# Substitutions in a minibinder directed at a But2 domain protein

The target was the ubiquitin 3 binding protein But2 C-terminal domain-containing protein of Sphaerobolus stellatus.

Target sequence: MHFQLSTILSLSILAVSTMASPQFLPGPGVTLSFADGTTEHFPFDTCIPSAEDGLGSTVTFATFSEAVICTLFNQADCDGTVSVPVPFPPIVPVPNPFVAGFIVNSATCSSV

Starting binder sequence: DMEEIIRLLKELLAALEQGNFDKALELFKELAKKFIEMVKKNPEKYGVDIPKVEKYFKQQIKFFKEYLKEKKEEAKKAEQQ

A model of the two together, with the target as the first chain:
């Protein structure tokens, strides 16, 4: 019986079979990592309401499960004026997107 | 324009899924260039600080290059199993 060997060959699926080390992609959406070590995850097409977490810590990096275009807002809670749509790459962590040269405090992101 | 940017994003995702990291880096550099060119053509409409946008995308390219270097090393280790 060789079902354990075929588990190694089955790299095509999100299901975890033998990995001890968590190298999971987050579910569909945006994952923000904050300077205090916490993370928050937001589904696509929902409001990321603040560039800070509830403890006032700022974003260090973001990860997008798919290629995205984000609309950035100059006020919290996706209020106020908007930026030009900004592209971000999938999978690869990016530096804090809220300091990307736009005056921004919240965002929505859609997959392309 | 945004059509070209979206096309580059889709090609970038495909290159990353195929493990073609050299192509992914080149696609991301082209994406950043085209986005910055678009923003520079209409700076009044975007309310944007052009030098900060350029600095941010240069930093992002550097992170992307370092990330790809790590992924190449991880792929080599996986092949040695």
């Amino acid at each position: 019986m060789h079902f354990q060997l075929s588990t190694i060959l089955s790299l095509s699926i999100l299901a975890v079979s033998t990995m001890a080390s968590p190298q999971f992609l987050p579910g569909p959406g945006v994952t923000l990592s904050f300077a205090d070590g916490t993370t928050e995850h937001f589904p696509f097409d929902t409001c990321i309401p603040s560039a800070e977490d509830g403890l006032g810590s700022t974003v260090t990096f973001a990860t997008f499960s798919e290629a995205v275009i984000c609309t950035l807002f100059n006020q919290a809670d996706c209020d106020g004026t908007v930026s030009v749509p900004v592209p971000f790459p999938p999978i690869v962590p990016v530096p804090n997107p809220f300091v990307a040269g736009f005056i921004v405090n919240s965002a929505t992101c859609s997959s392309v | 324009d945004m059509e070209e940017i979206i096309r580059l994003l889709k090609e970038l995702l495909a290159a990353l899924e195929q493990g073609n990291f050299d192509k992914a880096l080149e696609l991301f550099k082209e994406l950043a260039k085209k986005f910055i060119e678009m923003v520079k053509k209409n700076p009044e409409k975007y309310g944007v600080d052009i030098p900060k946008v350029e600095k941010y995308f240069k930093q992002q390219i550097k992170f992307f290059k370092e990330y790809l270097k790590e992924k190449k090393e991880e792929a080599k280790k996986a092949e040695q199993q």

All structures and outcomes described here were computed, and none was measured experimentally.

## L9W+Y56W

L9W+Y56W was predicted to be strongly unfavorable for binding. In the starting binder, Leu9 of helix 1 lay against target Ala67, Ile69, Pro87 and Val112. Tyr56 of helix 3 touched target Phe88, Pro95, Pro97 and Ala100 and hydrogen-bonded to the Pro95 backbone. The variant could not be placed reliably. Either bulky indole may have crowded its site, and the starting design remained the incumbent.

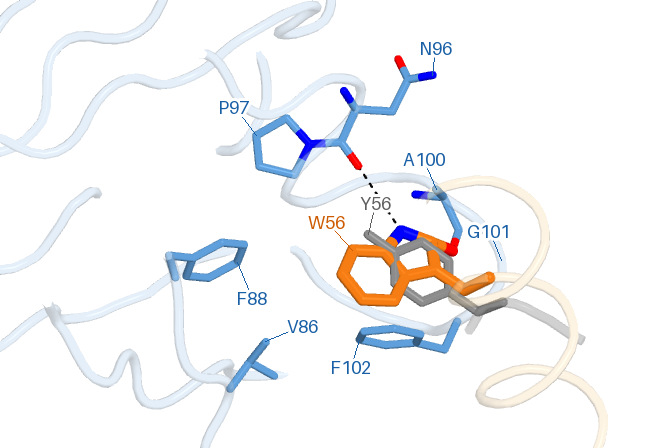
Y56W beside target Phe88, Pro97 and Ala100, with the old side chain in gray, the new one in orange and target residues in blue. Here and below, any dashes link polar atoms that lie close in one sampled model; some don't hold up in repeat predictions, and the text doesn't count them.

## F35L

The F35L variant was expected to bind far less avidly than the incumbent and was discarded. Phe35, in binder helix 2, had covered target Val84, Val86, Pro87 and Phe102, whereas leucine yielded no dependable model of the complex. Since leucine is also hydrophobic, the site probably needed the reach or flat face of an aromatic ring.

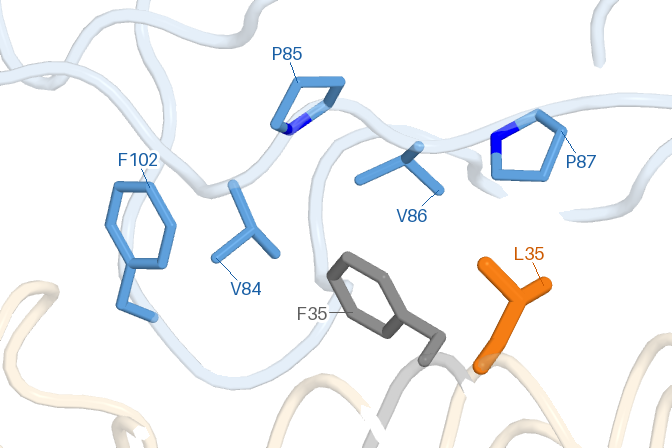
F35L with target Val84, Pro85, Val86, Pro87 and Phe102.

## L16Q+E74K

In summary, L16Q+E74K was a predicted setback and was not retained. In binder helix 1, Gln16 replaced leucine's nonpolar contact with target Pro90 by a hydrogen bond to its backbone. Position 74, in helix 3, made no persistent contact with either charge, and binder Phe35 lost touch with target Phe102. The new bond may not have repaid the lost packing, although the charge reversal could also have contributed.

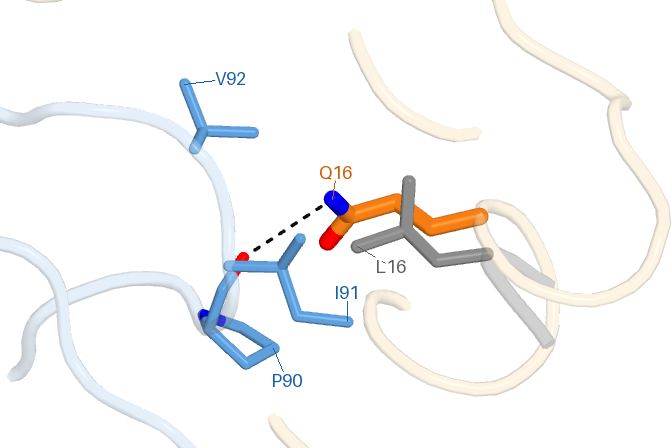
L16Q with target Pro90, Ile91 and Val92.

## F35Y+Y56R

The F35Y+Y56R mutant looked like an improvement in the predictions and became the incumbent. Binder Tyr35 kept a ring against target Val86 and Pro87, exchanged Val84 and Phe102 for Pro85, and hydrogen-bonded to the Pro85 backbone. Arg56 gave up tyrosine's contacts around target Phe88 and Pro95, instead touching Val99 and bonding to the Pro97 backbone.

Proline lacks an amide hydrogen, so proline-rich stretches tend to leave carbonyls available to donors such as these. That may explain the gain, though neither substitution was tested alone. Elsewhere, binder Ile6, Lys10 and Val48 gained target Ile69, Val112 and Val84, respectively, while Val48 left target Phe102 and both Asp49 and Lys52 left target Gly101.

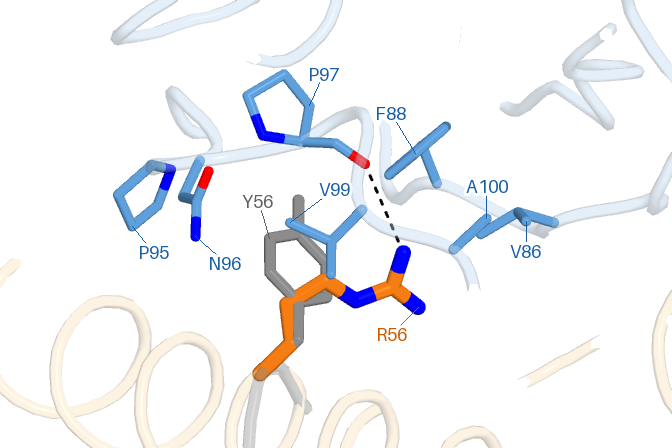
Y56R with target residues including Phe88, Pro95, Pro97 and Val99.

## K52V

K52V was computed to be favorable and was carried forward. Lys52, in binder helix 3, had only grazed target Val99 and Ala100, whereas valine settled against Gly101. A compact nonpolar group plausibly suited this uncharged loop better than a flexible, charged one. Binder Arg56 moved its hydrogen bond from the backbone of target Pro97 to that of Val99, and binder Gln60 gained one to the Pro95 backbone, although Leu12 lost target Pro90.

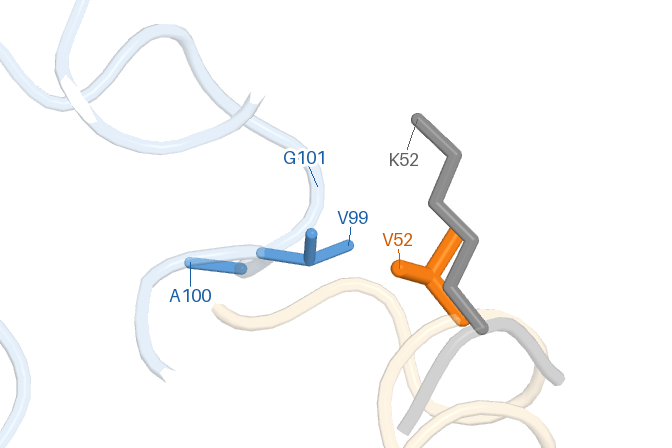
K52V with target Val99, Ala100 and Gly101.

## F28H+E70K

The F28H+E70K variant was predicted to bind more avidly than the incumbent and replaced it. In binder helix 2, His28 rested on target Pro89 as phenylalanine had, offering a smaller, more polar ring. Position 70, in helix 3, had no lasting contact before or after, and binder Leu16 shifted from target Val92 to Ile91. These small differences did not explain the gain or show which substitution produced it.

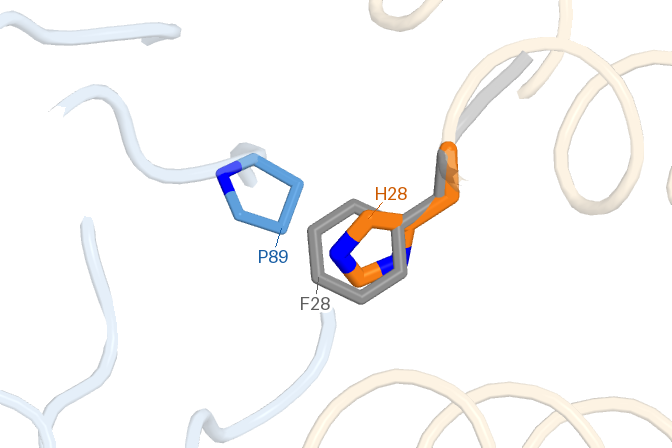
F28H with target Pro89.

## K65R

On balance, K65R was a neutral change in the predictions, and the incumbent stood. Neither lysine nor arginine at this site in binder helix 3 engaged the target consistently. Exchanging one positive side chain for another away from the interface would be expected to matter little.

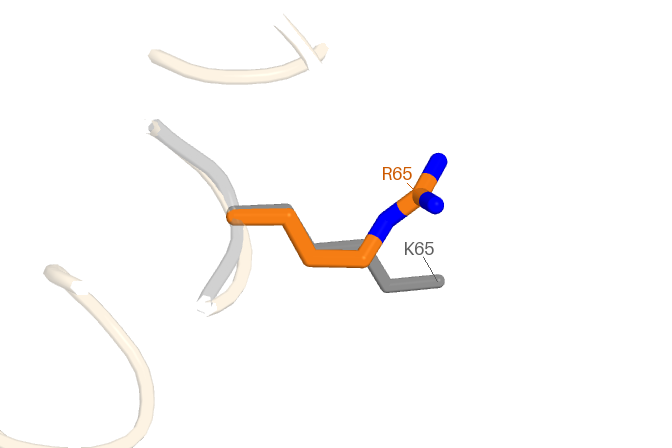
K65R, with no target residue near enough to be drawn.

## L16M+F63L

The L16M+F63L mutant appeared to be a large step backward in predicted binding and was set aside. Binder Met16 preserved leucine's contacts with target Pro90 and Ile91. In helix 3, however, Phe63 had spanned target Phe61, Pro93 and Pro95, and leucine reached only Pro95. Binder Arg56 and Gln60 gained packing but lost their hydrogen bonds to the target backbone. Removal of the ring seemed the likelier cause, though it was not isolated.

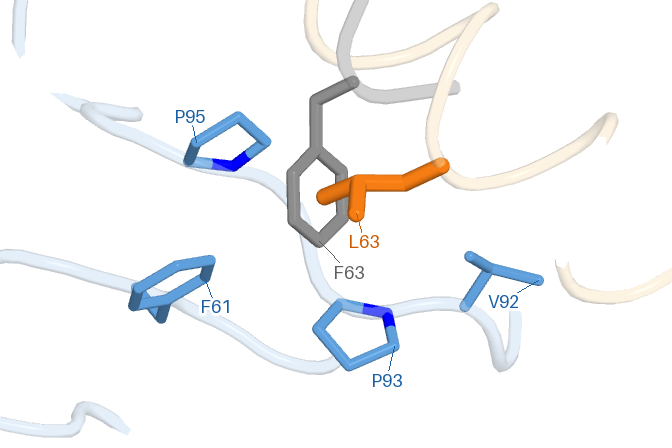
F63L with target Phe61, Val92, Pro93 and Pro95.

## L12I+L68I

L12I+L68I was unfavorable in the model and was dropped. Binder Ile12, in helix 1, still met target Pro89, while Ile68, in helix 3, lost leucine's marginal contact with target Val92. Binder Leu9 gained target Phe88, but Phe64 lost Pro89 and Gln60 lost its bond to the Asn96 backbone. Isoleucine branches close to the main chain and may have disturbed helix packing at either site.

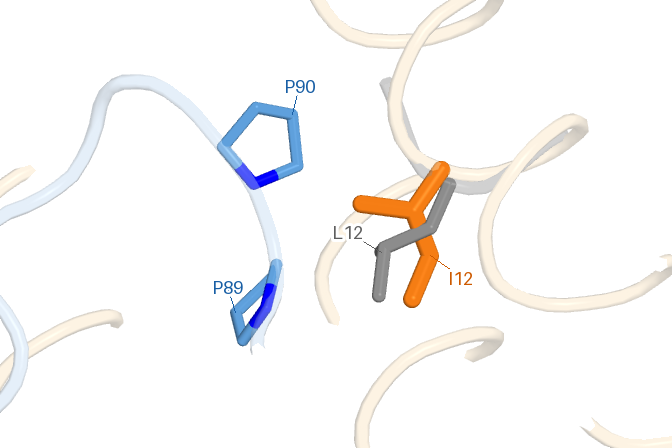
L12I with target Pro89 and Pro90.

## L9M+V52Y

The L9M+V52Y variant was expected to bind much less avidly than the incumbent, which was kept. In that design, binder Leu9 touched target Ala67, Pro87 and Val112, and Val52 now lay against target Val99. No trustworthy arrangement emerged for the variant. Methionine may have filled leucine's site poorly, or tyrosine may have been too large beside the target loop.

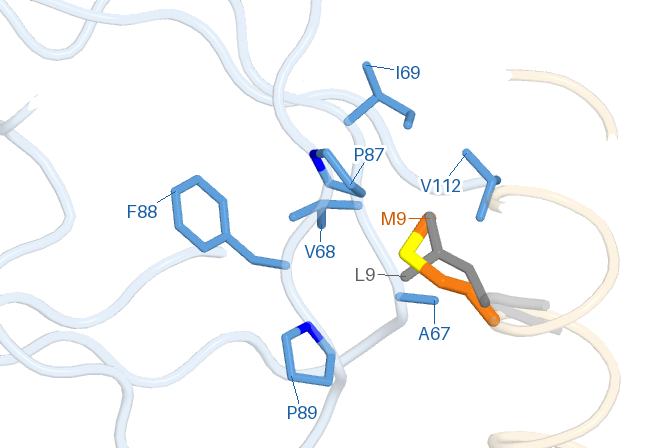
L9M with target residues including Ala67, Ile69, Pro87 and Val112.

## Y35M+Q60V

Overall, Y35M+Q60V was a major predicted setback and went no further. Binder Tyr35 had lain along target Pro85, Val86 and Pro87 while bonding to the Pro85 backbone. Gln60, in helix 3, had touched target Val94 and Pro95 and bonded to the backbones of Pro95 and Asn96. Neither new side chain could make those hydrogen bonds, and the complex was not modelled with confidence. As with F35L, losing the ring at position 35 may have been enough.

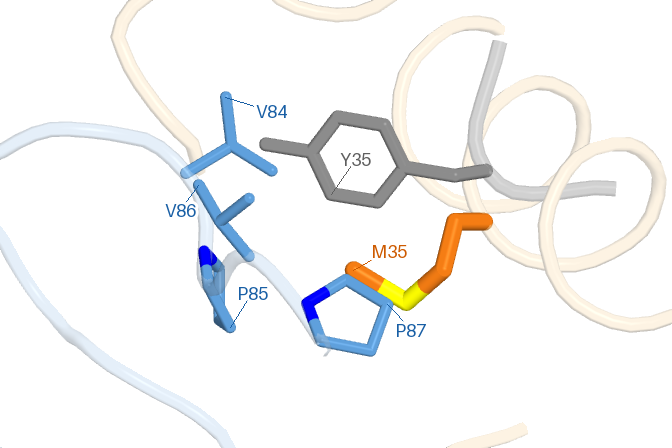
Y35M with target Val84, Pro85, Val86 and Pro87.

## L9F+L13M

The L9F+L13M mutant looked markedly worse in the predictions and was rejected. Both helix 1 residues broadened their contacts: binder Phe9 added target Phe88 and Pro89, and Met13 added Ala67 to Pro90. Binder Gln59 also gained a hydrogen bond to target Asn96. However, binder Met2, Lys10 and Leu16 lost target Ile69, Val112 and Ile91, respectively, suggesting that added bulk in the middle of the helix unseated its neighbors.

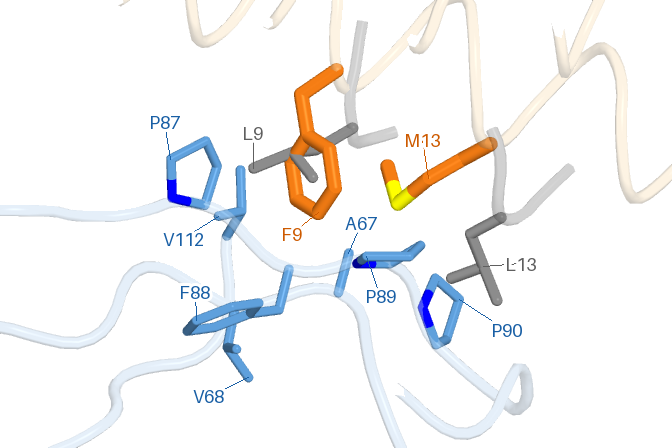
L9F+L13M with target residues including Ala67, Pro87, Phe88, Pro89, Pro90 and Val112.

## L31A

L31A was computed to be highly unfavorable and was not adopted. Leu31, in binder helix 2, had leaned on target Pro87, which alanine no longer reached. Helix 1 contacts also changed: binder Leu9 traded target Ala67 and Val112 for Pro89, and target Pro90 passed from Leu16 to Leu12. Leu31 therefore probably both covered Pro87 and helped position the neighboring helix.

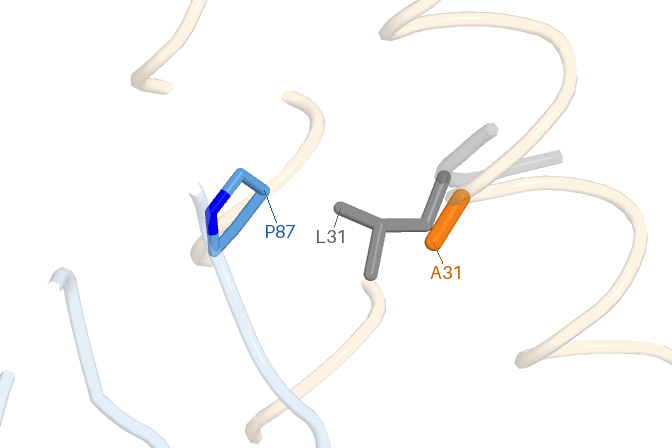
L31A with target Pro87.

## F64L+Y67E

The F64L+Y67E variant was predicted to bind far less avidly than the incumbent and was abandoned. In binder helix 3, Leu64 kept target Val92 but lost the contact phenylalanine had made with Pro89. Glu67 retained neither of tyrosine's partners, target Val92 and Pro93. Binder Leu9 and Leu31 also lost contacts, although Gly47 gained a backbone hydrogen bond to target Gly101. Removing both rings and placing a charge beside this nonpolar loop probably loosened the fit.

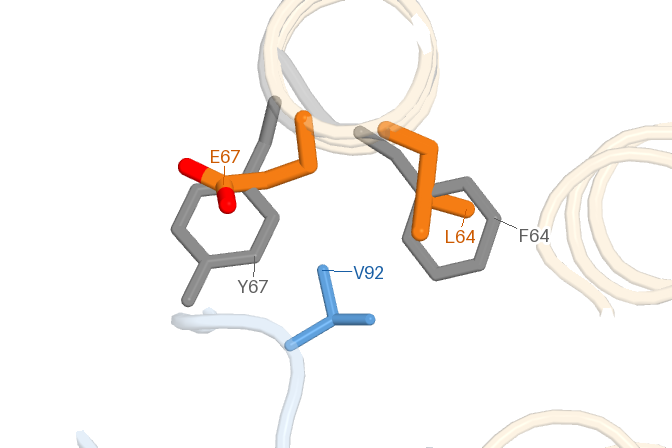
F64L+Y67E with target Val92, the old binder laid onto the new pose.

## L13A+L16T

Taken together, L13A+L16T was a neutral change in predicted binding, so the incumbent was retained. Binder Ala13 still touched target Pro90, while Thr16 kept Ile91 but lost Pro90. Binder Leu9 gained target Phe88, whereas His28 and Phe64 lost target Pro89 and Gln60 lost its Asn96 bond. This end of helix 1 evidently tolerated smaller side chains, at least in combination.

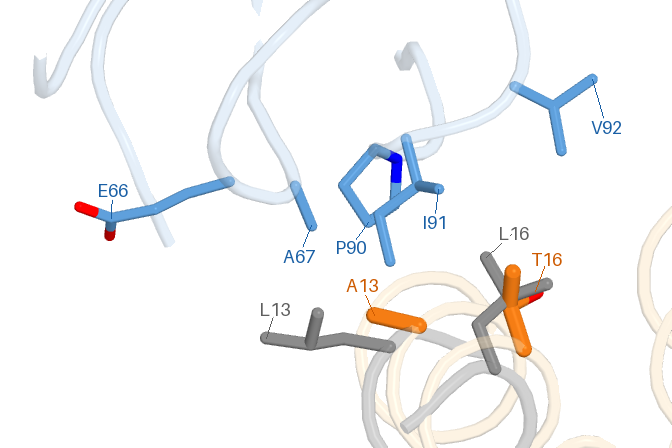
L13A+L16T with target Glu66, Ala67, Pro90, Ile91 and Val92.

## L13I+Q60F

The L13I+Q60F mutant looked like a severe step backward in the predictions and did not displace the incumbent. Binder Leu13 had touched target Pro90, and Gln60 had bonded to the backbones of target Pro95 and Asn96. The variant's placement was too uncertain to assign contacts. Phenylalanine, like valine, lacks glutamine's amide, which suggested a need for hydrogen bonding at position 60, although isoleucine could have shared the blame.

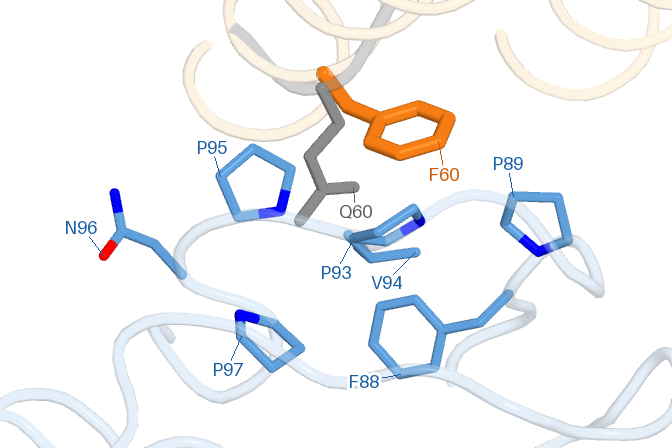
Q60F with target residues including Val94, Pro95 and Asn96, the variant laid onto the earlier design's pose.

## The final design and the target's preferences

The best design carried F28H+F35Y+K52V+Y56R+E70K. Its interface was modelled with confidence, and it was predicted to bind far better than the starting design.

Final binder sequence: DMEEIIRLLKELLAALEQGNFDKALELHKELAKKYIEMVKKNPEKYGVDIPVVEKRFKQQIKFFKEYLKKKKEEAKKAEQQ

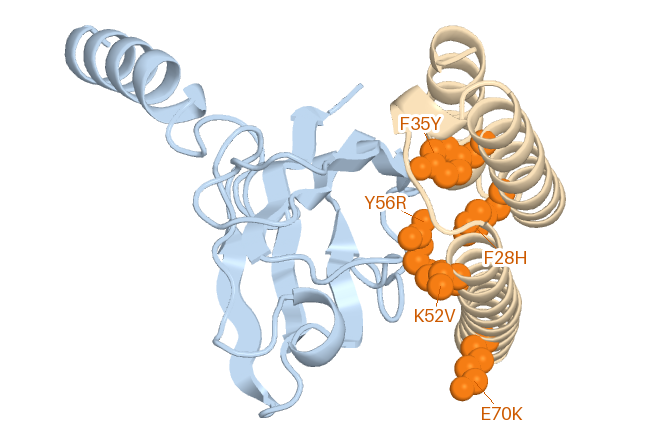
The final complex, with the target in pale blue, the binder in pale orange and side chains that differ from the start as orange spheres.

The predictions favored nonpolar coverage of the target's proline-rich strand and loop, combined with hydrogen bonds to its backbone. Single substitutions gave the clearest evidence: the binder did best with an aromatic ring at position 35 over target Val86 and Pro87, leucine rather than alanine at 31 against Pro87, and valine rather than lysine at 52 near Val99 and Gly101.

Paired substitutions suggested, less certainly, hydrogen-bond donors at binder Tyr35, Arg56 and Gln60, facing the backbones of target Pro85, Val99 and Pro95 to Asn96, respectively. They also supported keeping Leu9 against target Ala67, Pro87 and Val112, and the rings of Phe63, Phe64 and Tyr67 along target Pro89 to Pro95. Histidine was accommodated at binder position 28, as were smaller residues at 13 and 16 together and arginine at 65.

The predictions argued against added bulk at binder position 9, truncation at 31, nonpolar replacements for Gln60, and loss of the rings at 35, 63, 64 and 67.